Client: The target is a bacterial D-aminoacyl-tRNA deacylase, an enzyme that removes D-amino acids from mischarged tRNAs.

Its sequence: MIAVVQRVLQSSVVINGSLYSQIEKGVNILIGFEKGDTVENITRMAKKCSELRIFEDENGKMSNSIIDIDGEMLIVSQFTLAGDVSKGRRPDFTNAMHPDLAKEYYEKFICECKKIIGDDKVKSGIFAADMKVSILNDGPVTIIIKL

The starting design, a 64-residue minibinder: GLAIQYPANKPPKEVARLRYALRQEAVAEGLRTVSKIRPSDDPSKRILVMWAAPDGEDVERLAR

The predicted pose of the binder on its target:
């Protein structure tokens, strides 16, 4: 299970030319699921993303989590994070979770994040949709979490 | 819902941690939450309002 967590001033998803979802200050999370991932990994990933200390305090130190700043999450499914390029230039996706189960895991991950930071603080894309994702990186600060 | 009045000059981090603590209590009871900060009739105060509903219900509708 792979999450790419990016600190943002704003992030949005456009589908079919229309704004589907948007957040202000918080994180964009690209999430990908792999074969062998478990429901326990989903809970652990939601906790790690929520507790990740990547926001600056009043002294400029990265000591605050998204909880401390009351920030928002935009959660976007990205199966290509499971891509393996170690053997060639064409990514190999044989370790990616099957789409039906990955959709279920994506929905559970969103639910777990909502439990931590509140339903009104979590926005998402649409699983497997053609999405135009805007990510206004703040910093930039990008953290990759692998479980 | 729950309503808690607090001083308007309370540090934003302390308000965020209060919202989190109350949410975790509700989640432990199988509830989902939405919360908002609202002005008080007393301008030296603010109001934290929290709505909760069982998992699977549209808790955001309660805050509209």
């Amino acid at each position: 299970m792979i999450a790419v967590v990016q600190r943002v001033l704003q992030s949005s998803v456009v589908i079919n030319g229309s704004l589907y979802s948007q957040i202000e200050k918080g994180v964009n999370i690209l999430i990908g699921f792999e074969k062998g991932d478990t429901v326990e990994n989903i809970t652990r990933m939601a906790k790690k993303c929520s507790e990740l200390r990547i926001f600056e305090d009043e002294n400029g130190k990265m000591s605050n989590s998204i909880i401390d700043i009351d920030g928002e999450m935009l959660i976007v499914s990205q199966f290509t994070l499971a891509g393996d390029v170690s053997k060639g230039r064409r990514p190999d996706f044989t370790n990616a979770m099957h789409p039906d189960l990955a959709k279920e895991y994506y929905e559970k991950f969103i639910c777990e994040c909502k439990k931590i930071i509140g339903d009104d603080k979590v926005k998402s894309g649409i699983f497997a949709a053609d999405m135009k994702v805007s990510i206004l990186n703040d910093g930039p600060v990008t953290i990759i979490i692998k479980l | 819902g729950l309503a808690i009045q607090y001083p308007a000059n309370k540090p934003p981090k302390e308000v965020a941690r209060l919202r989190y603590a109350l949410r975790q209590e509700a989640v432990a009871e199988g509830l989902r939450t939405v919360s908002k900060i609202r002005p008080s009739d007393d301008p030296s105060k603010r109001i934290l309002v929290m709505w909760a509903a069982p998992d699977g219900e549209d808790v955001e509708r309660l805050a509209r």

What is the site like?

Consultant: It spans two stretches of target helix and loop, Asn64 to Asp70 and Cys111 to Lys121, mixing aspartates, lysines and isoleucines. The binder faces it with its first helix, second strand and second helix. All structures and binding changes here come from a model's predictions for each variant, not from measurements. Each round makes swaps in the best design so far, called the reference.

Client: What happens to binding with Ala3Ser, Tyr20Ala and Val27Ala together?

Consultant: It likely drops sharply. On the binder's first helix, Tyr20 rests against target Ile67 and Val27 against target Lys115, while Ala3 in the first strand has no steady contact. The variant cannot be placed reliably. Shrinking both helix side chains probably removes useful packing, but no single swap can be blamed.

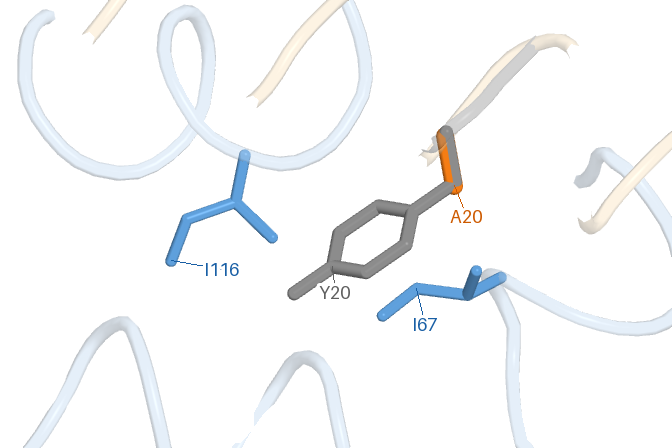
Tyr20Ala laid onto the earlier design's pose, with the old side chain gray, the new one orange, and target Ile67 and Ile116 blue. The close-ups each come from a single predicted structure, whose polar contacts are dashed; the text counts only contacts that most of the models share.

Client: Is Val34Glu harmful or helpful?

Consultant: Very harmful, the prediction suggests. Val34, on the binder's second strand, lies against target Asp120, and with glutamate no dependable binding arrangement emerges. A negative charge beside that aspartate is plausibly repelled.

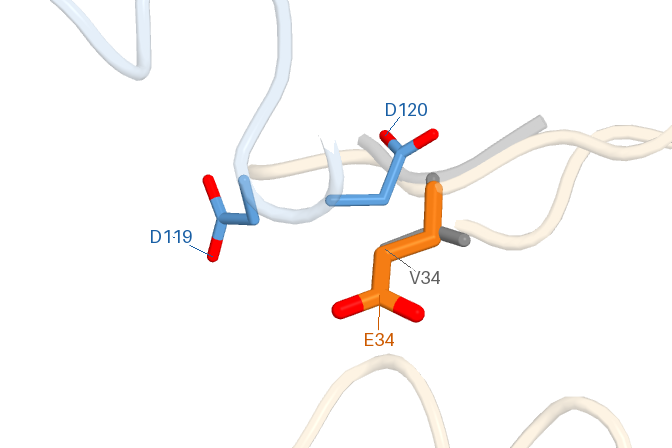
Val34Glu beside target Asp119 and Asp120.

Client: Does Arg19Tyr make the binder bind better?

Consultant: No, predicted binding is far worse. Arg19, on the binder's first helix, forms a salt bridge, a pairing of opposite charges, with target Asp70. Uncharged tyrosine cannot do that, which may be why the variant's placement becomes uncertain.

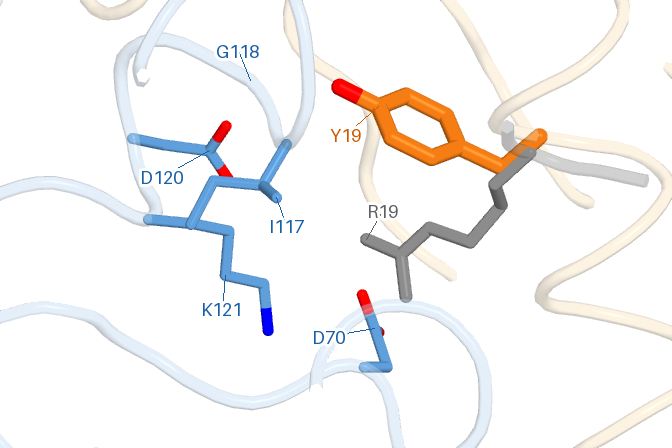
Arg19Tyr laid onto the earlier pose, near target Asp70, Asp120 and Lys121.

Client: How does Arg19Lys affect recognition of the target?

Consultant: Recognition is predicted to improve, and this becomes the reference. Like arginine, lysine lies against target Asp70, forms the salt bridge and sits near the like charge of target Lys121. Alongside the tyrosine result, that suggests positive charge matters here, though the unchanged contacts don't explain lysine's advantage.

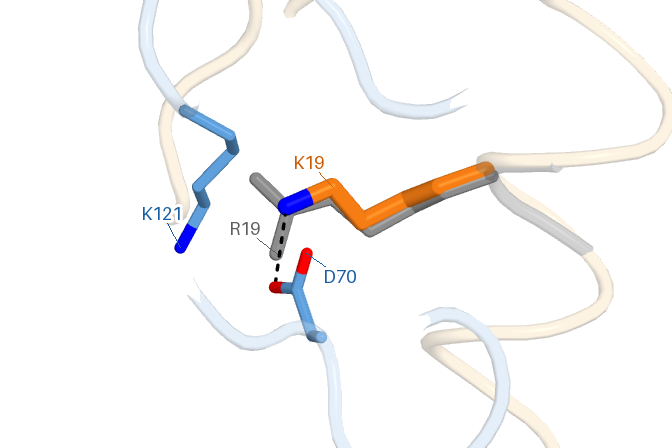
Arg19Lys with target Asp70 and Lys121.

Client: What happens to binding in the Lys13Ile variant?

Consultant: It likely stays put, so the reference keeps Lys13. This first-helix lysine hydrogen-bonds to target Asn64 and touches target Asp68. Isoleucine retains only the Asp68 contact, so the hydrogen bond seems dispensable.

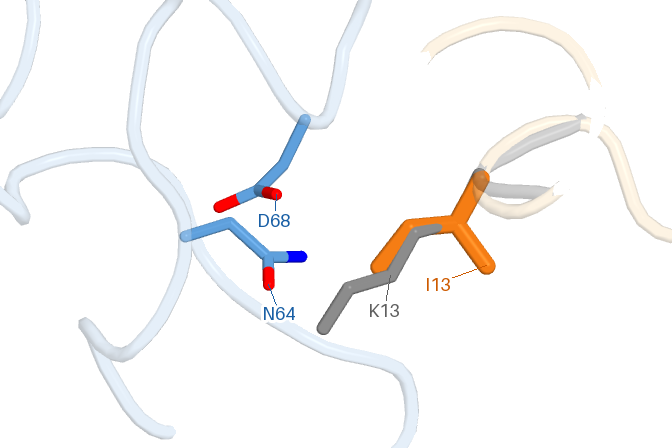
Lys13Ile with target Asn64 and Asp68.

Client: Does Arg32Lys help or harm?

Consultant: It harms predicted binding greatly. Arg32, on the binder's second strand, forms a salt bridge with target Asp119 and lies along target Lys114 despite their like charges. Lysine keeps the bridge but loses the Lys114 contact. Charge alone appears insufficient, and arginine's longer reach and flat tip may supply packing that lysine cannot.

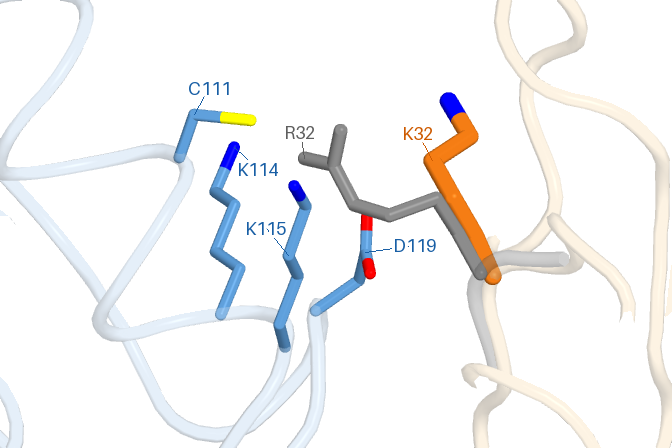
Arg32Lys among target Cys111, Lys114, Lys115 and Asp119.

Client: Does Tyr20Asn give better binding?

Consultant: No, it is expected to bind far worse. Asparagine still touches target Ile67, as tyrosine does. Elsewhere, binder Gln24 gains a hydrogen bond to the backbone of target Ile116, while binder Lys19 loses its packing against target Asp70. A small polar side chain probably covers the greasy isoleucine less well than an aromatic ring.

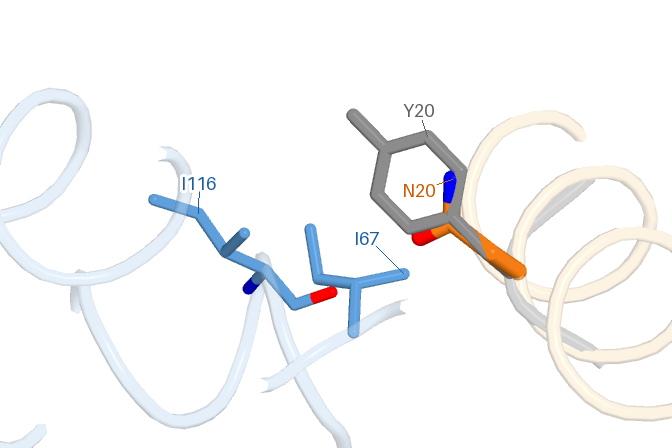
Tyr20Asn beside target Ile67 and Ile116.

Client: Could you explain the effect of Lys13Arg on recognition?

Consultant: Modelled recognition looks essentially the same, and the swap is not kept. Arginine trades lysine's hydrogen bond to target Asn64 for a salt bridge with target Asp68. Lysine, isoleucine and arginine all fare alike, so this position seems tolerant, and an added salt bridge need not bring a gain.

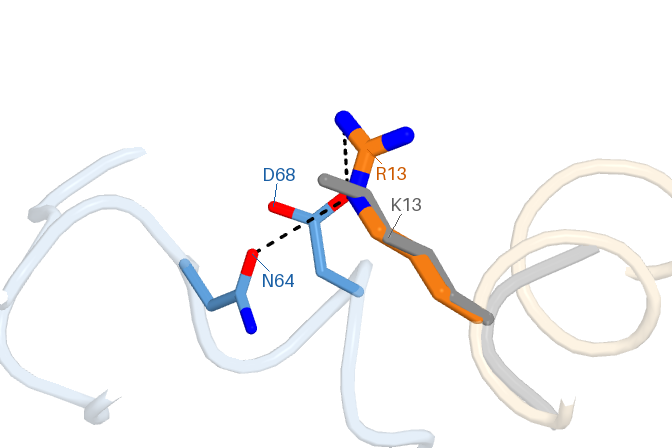
Lys13Arg with target Asn64 and Asp68.

Client: What happens to binding when Arg23Glu, Arg32Lys and Thr33Ala are combined?

Consultant: It likely falls steeply, and the variant has no trustworthy placement. In the reference, first-helix Arg23 lies across target Ile116, Ile117 and Gly118 and hydrogen-bonds to the Ile116 backbone, while binder Thr33 makes a backbone-to-backbone hydrogen bond with target Asp119. Glutamate cannot replace arginine as a hydrogen-bond donor. However, Arg32Lys is already very damaging alone, so the cost of the other swaps is unknown.

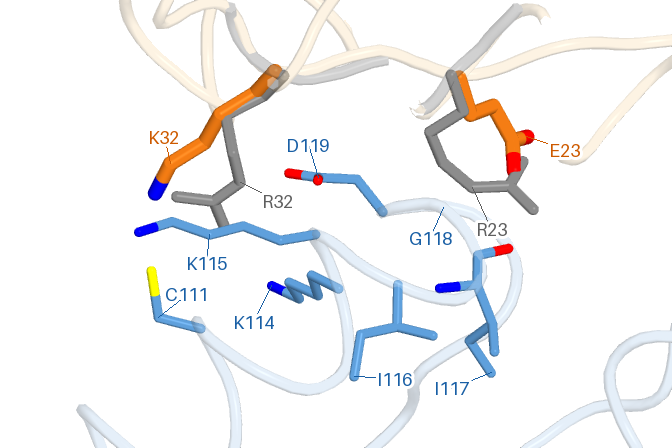
Arg23Glu and Arg32Lys laid onto the earlier pose, near target Cys111 and Lys114 through Asp119.

Client: Is the combination of Lys13Ile, Val34Ala and Glu60Ala harmful or helpful?

Consultant: Helpful, according to the prediction, and all three join Lys19 in the new reference. Binder Ile13 again loses the bond to target Asn64 but touches Asp68, and binder Ala34 keeps valine's contact with target Asp120. On the binder's second helix, Glu60 meets target Asp119, whereas Ala60 meets both Asp119 and Asp120. Less bulk and less negative charge may let the binder settle against these aspartates. Lys13Ile is neutral alone, which points toward the alanines, but this round cannot separate them.

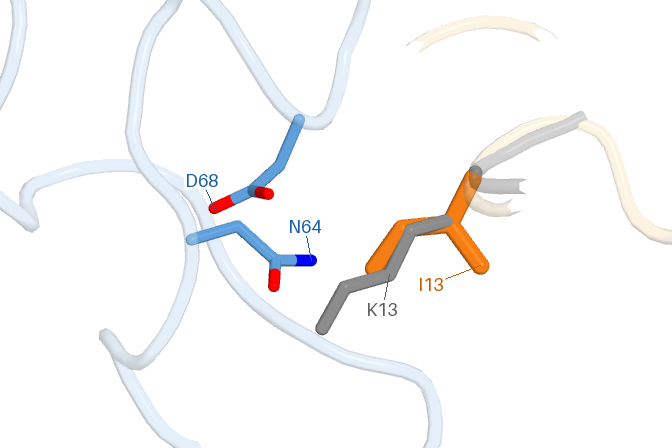
Lys13Ile, one of this round's swaps, with target Asn64 and Asp68.

Client: Does Arg32Tyr strengthen binding?

Consultant: No, computed binding is much weaker. Arginine's salt bridge to target Asp119 and its packing against Lys114 disappear, and tyrosine only grazes target Cys111 and Lys115. Binder Ala60 also loses contact with both aspartates, so the disturbance seems to spread beyond the swapped position.

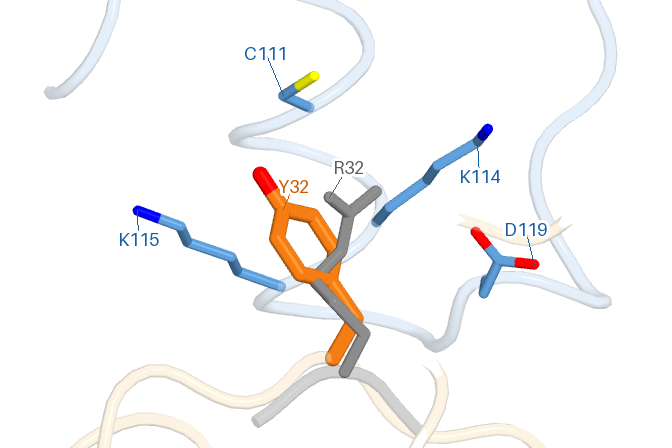
Arg32Tyr among target Cys111, Lys114, Lys115 and Asp119.

Client: What does Ala34Val, which restores the starting residue, do to recognition?

Consultant: Predicted recognition suffers, so Ala34 stays. Valine touches target Asp119 as well as Asp120, but binder Ala60 loses both. The branched side chain may hold the second helix away from the target. This round isolates position 34 and supports giving its alanine some credit for the earlier combined gain.

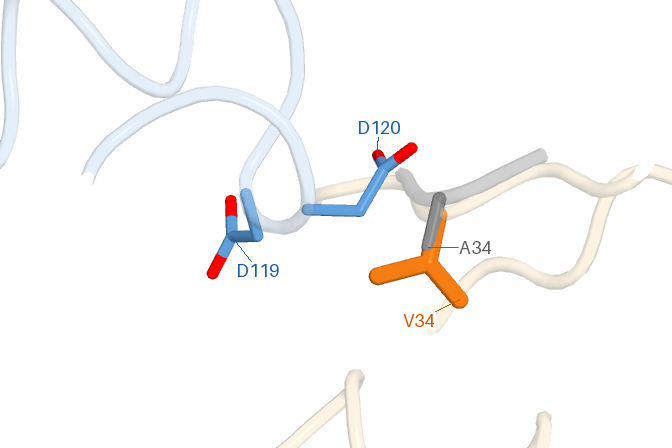
Ala34Val beside target Asp119 and Asp120.

Client: What becomes of binding with Arg32Trp?

Consultant: It likely goes down a long way. Tryptophan rests against target Cys111 and Lys114 but offers no salt bridge to Asp119, and binder Ala60 again parts from the aspartates. Lysine keeps the bridge without the Lys114 contact, tryptophan does the reverse, and tyrosine keeps neither. Arginine may be favored because it supplies both.

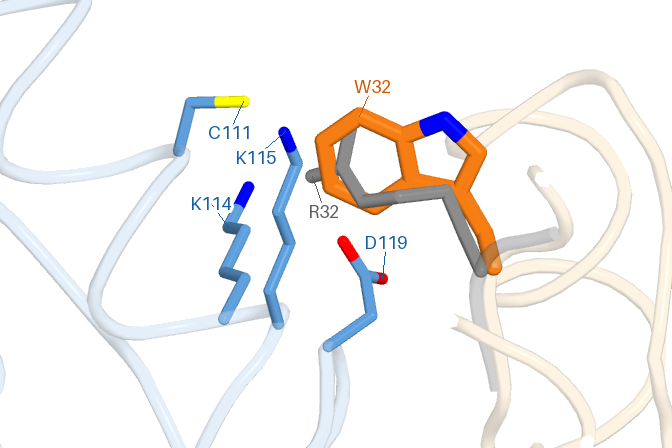
Arg32Trp among target Cys111, Lys114, Lys115 and Asp119.

Client: Is Tyr20Thr harmful or helpful?

Consultant: Strongly harmful, as modelled. Threonine still reaches target Ile67, but other contacts along the binder's first helix go: Ala16 loses its contact with target Asp70, Arg17 its salt bridge to target Asp68, and Gln24 its hydrogen bond to the backbone of target Lys115. Taken with the asparagine result, this suggests that tyrosine's bulk helps seat the whole helix.

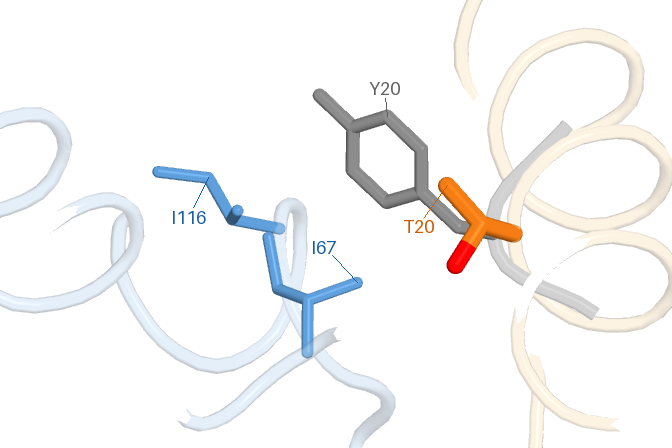
Tyr20Thr beside target Ile67 and Ile116.

Client: Do Gln24Phe, Val27Thr and Val59Lys together improve binding?

Consultant: No, binding is predicted to be far poorer, with no convincing arrangement of the complex. In the reference, Gln24 bonds to the backbone of target Lys115, Val27 leans on that same lysine, and second-helix Val59 touches target Asp119. Phenylalanine's side chain cannot make that bond, and the other swaps put polar or charged groups at packing positions. Any of them could be responsible.

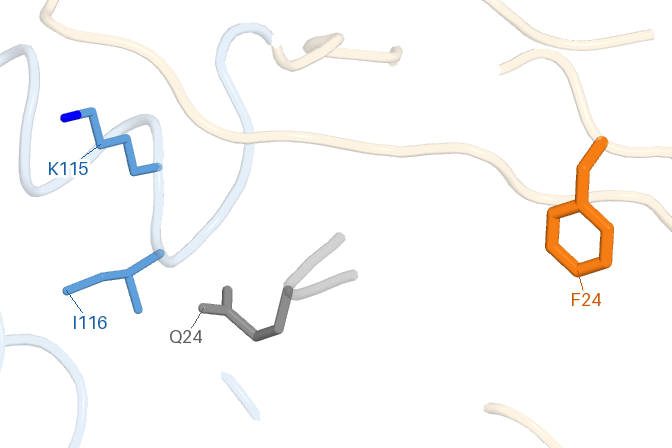
Gln24Phe laid onto the earlier pose, with target Lys115 and Ile116.

Client: How well does the binder recognise the target after Val59Thr?

Consultant: Recognition suffers badly in the prediction, and the reference stands. Threonine keeps valine's contact with target Asp119 and adds a hydrogen bond to it, while the backbone of binder Ser35 gains one to target Asp120. Yet binder Ala60 loses both aspartates. The new bonds may not repay the lost packing and the cost of stripping water from a hydroxyl group.

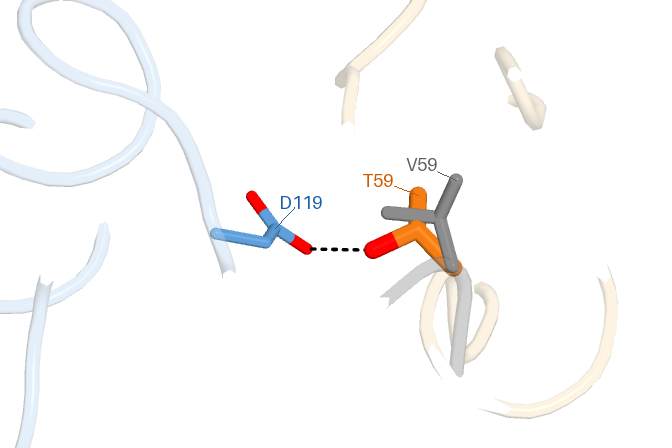
Val59Thr beside target Asp119.

Client: Which design comes out best overall?

Consultant: The one carrying Lys13Ile, Arg19Lys, Val34Ala and Glu60Ala. Its predicted binding is far better than the starting design's, and its interface is modelled with confidence.

Its sequence: GLAIQYPANKPPIEVARLKYALRQEAVAEGLRTASKIRPSDDPSKRILVMWAAPDGEDVARLAR

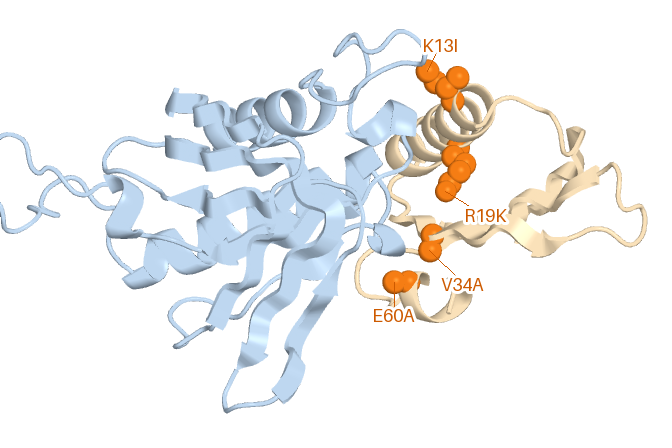
The whole final complex, with the target pale blue, the binder pale orange, and side chains that differ from the start as orange spheres.

Client: So what does this target want from a binder?

Consultant: The predictions favor particular positive side chains facing its aspartates: lysine at binder position 19 for target Asp70, and arginine at 32 for target Asp119 and packing along Lys114. They also favor tyrosine's large ring at binder position 20, over target Ile67. Around target Asp119 and Asp120, they prefer compact nonpolar residues, with alanine at binder position 34 and valine at 59. Alanine at 60 fits that picture, though it is never tested alone.

Binder Arg17, Arg23, Gln24, Val27 and the Thr33 backbone provide further contacts whose individual worth is unresolved, while position 13 accepts lysine, arginine or isoleucine. The predictions argue against tyrosine at 19, small polar residues at 20, lysine or aromatics at 32, acid or extra bulk at 34, and threonine at 59, even though that swap adds hydrogen bonds.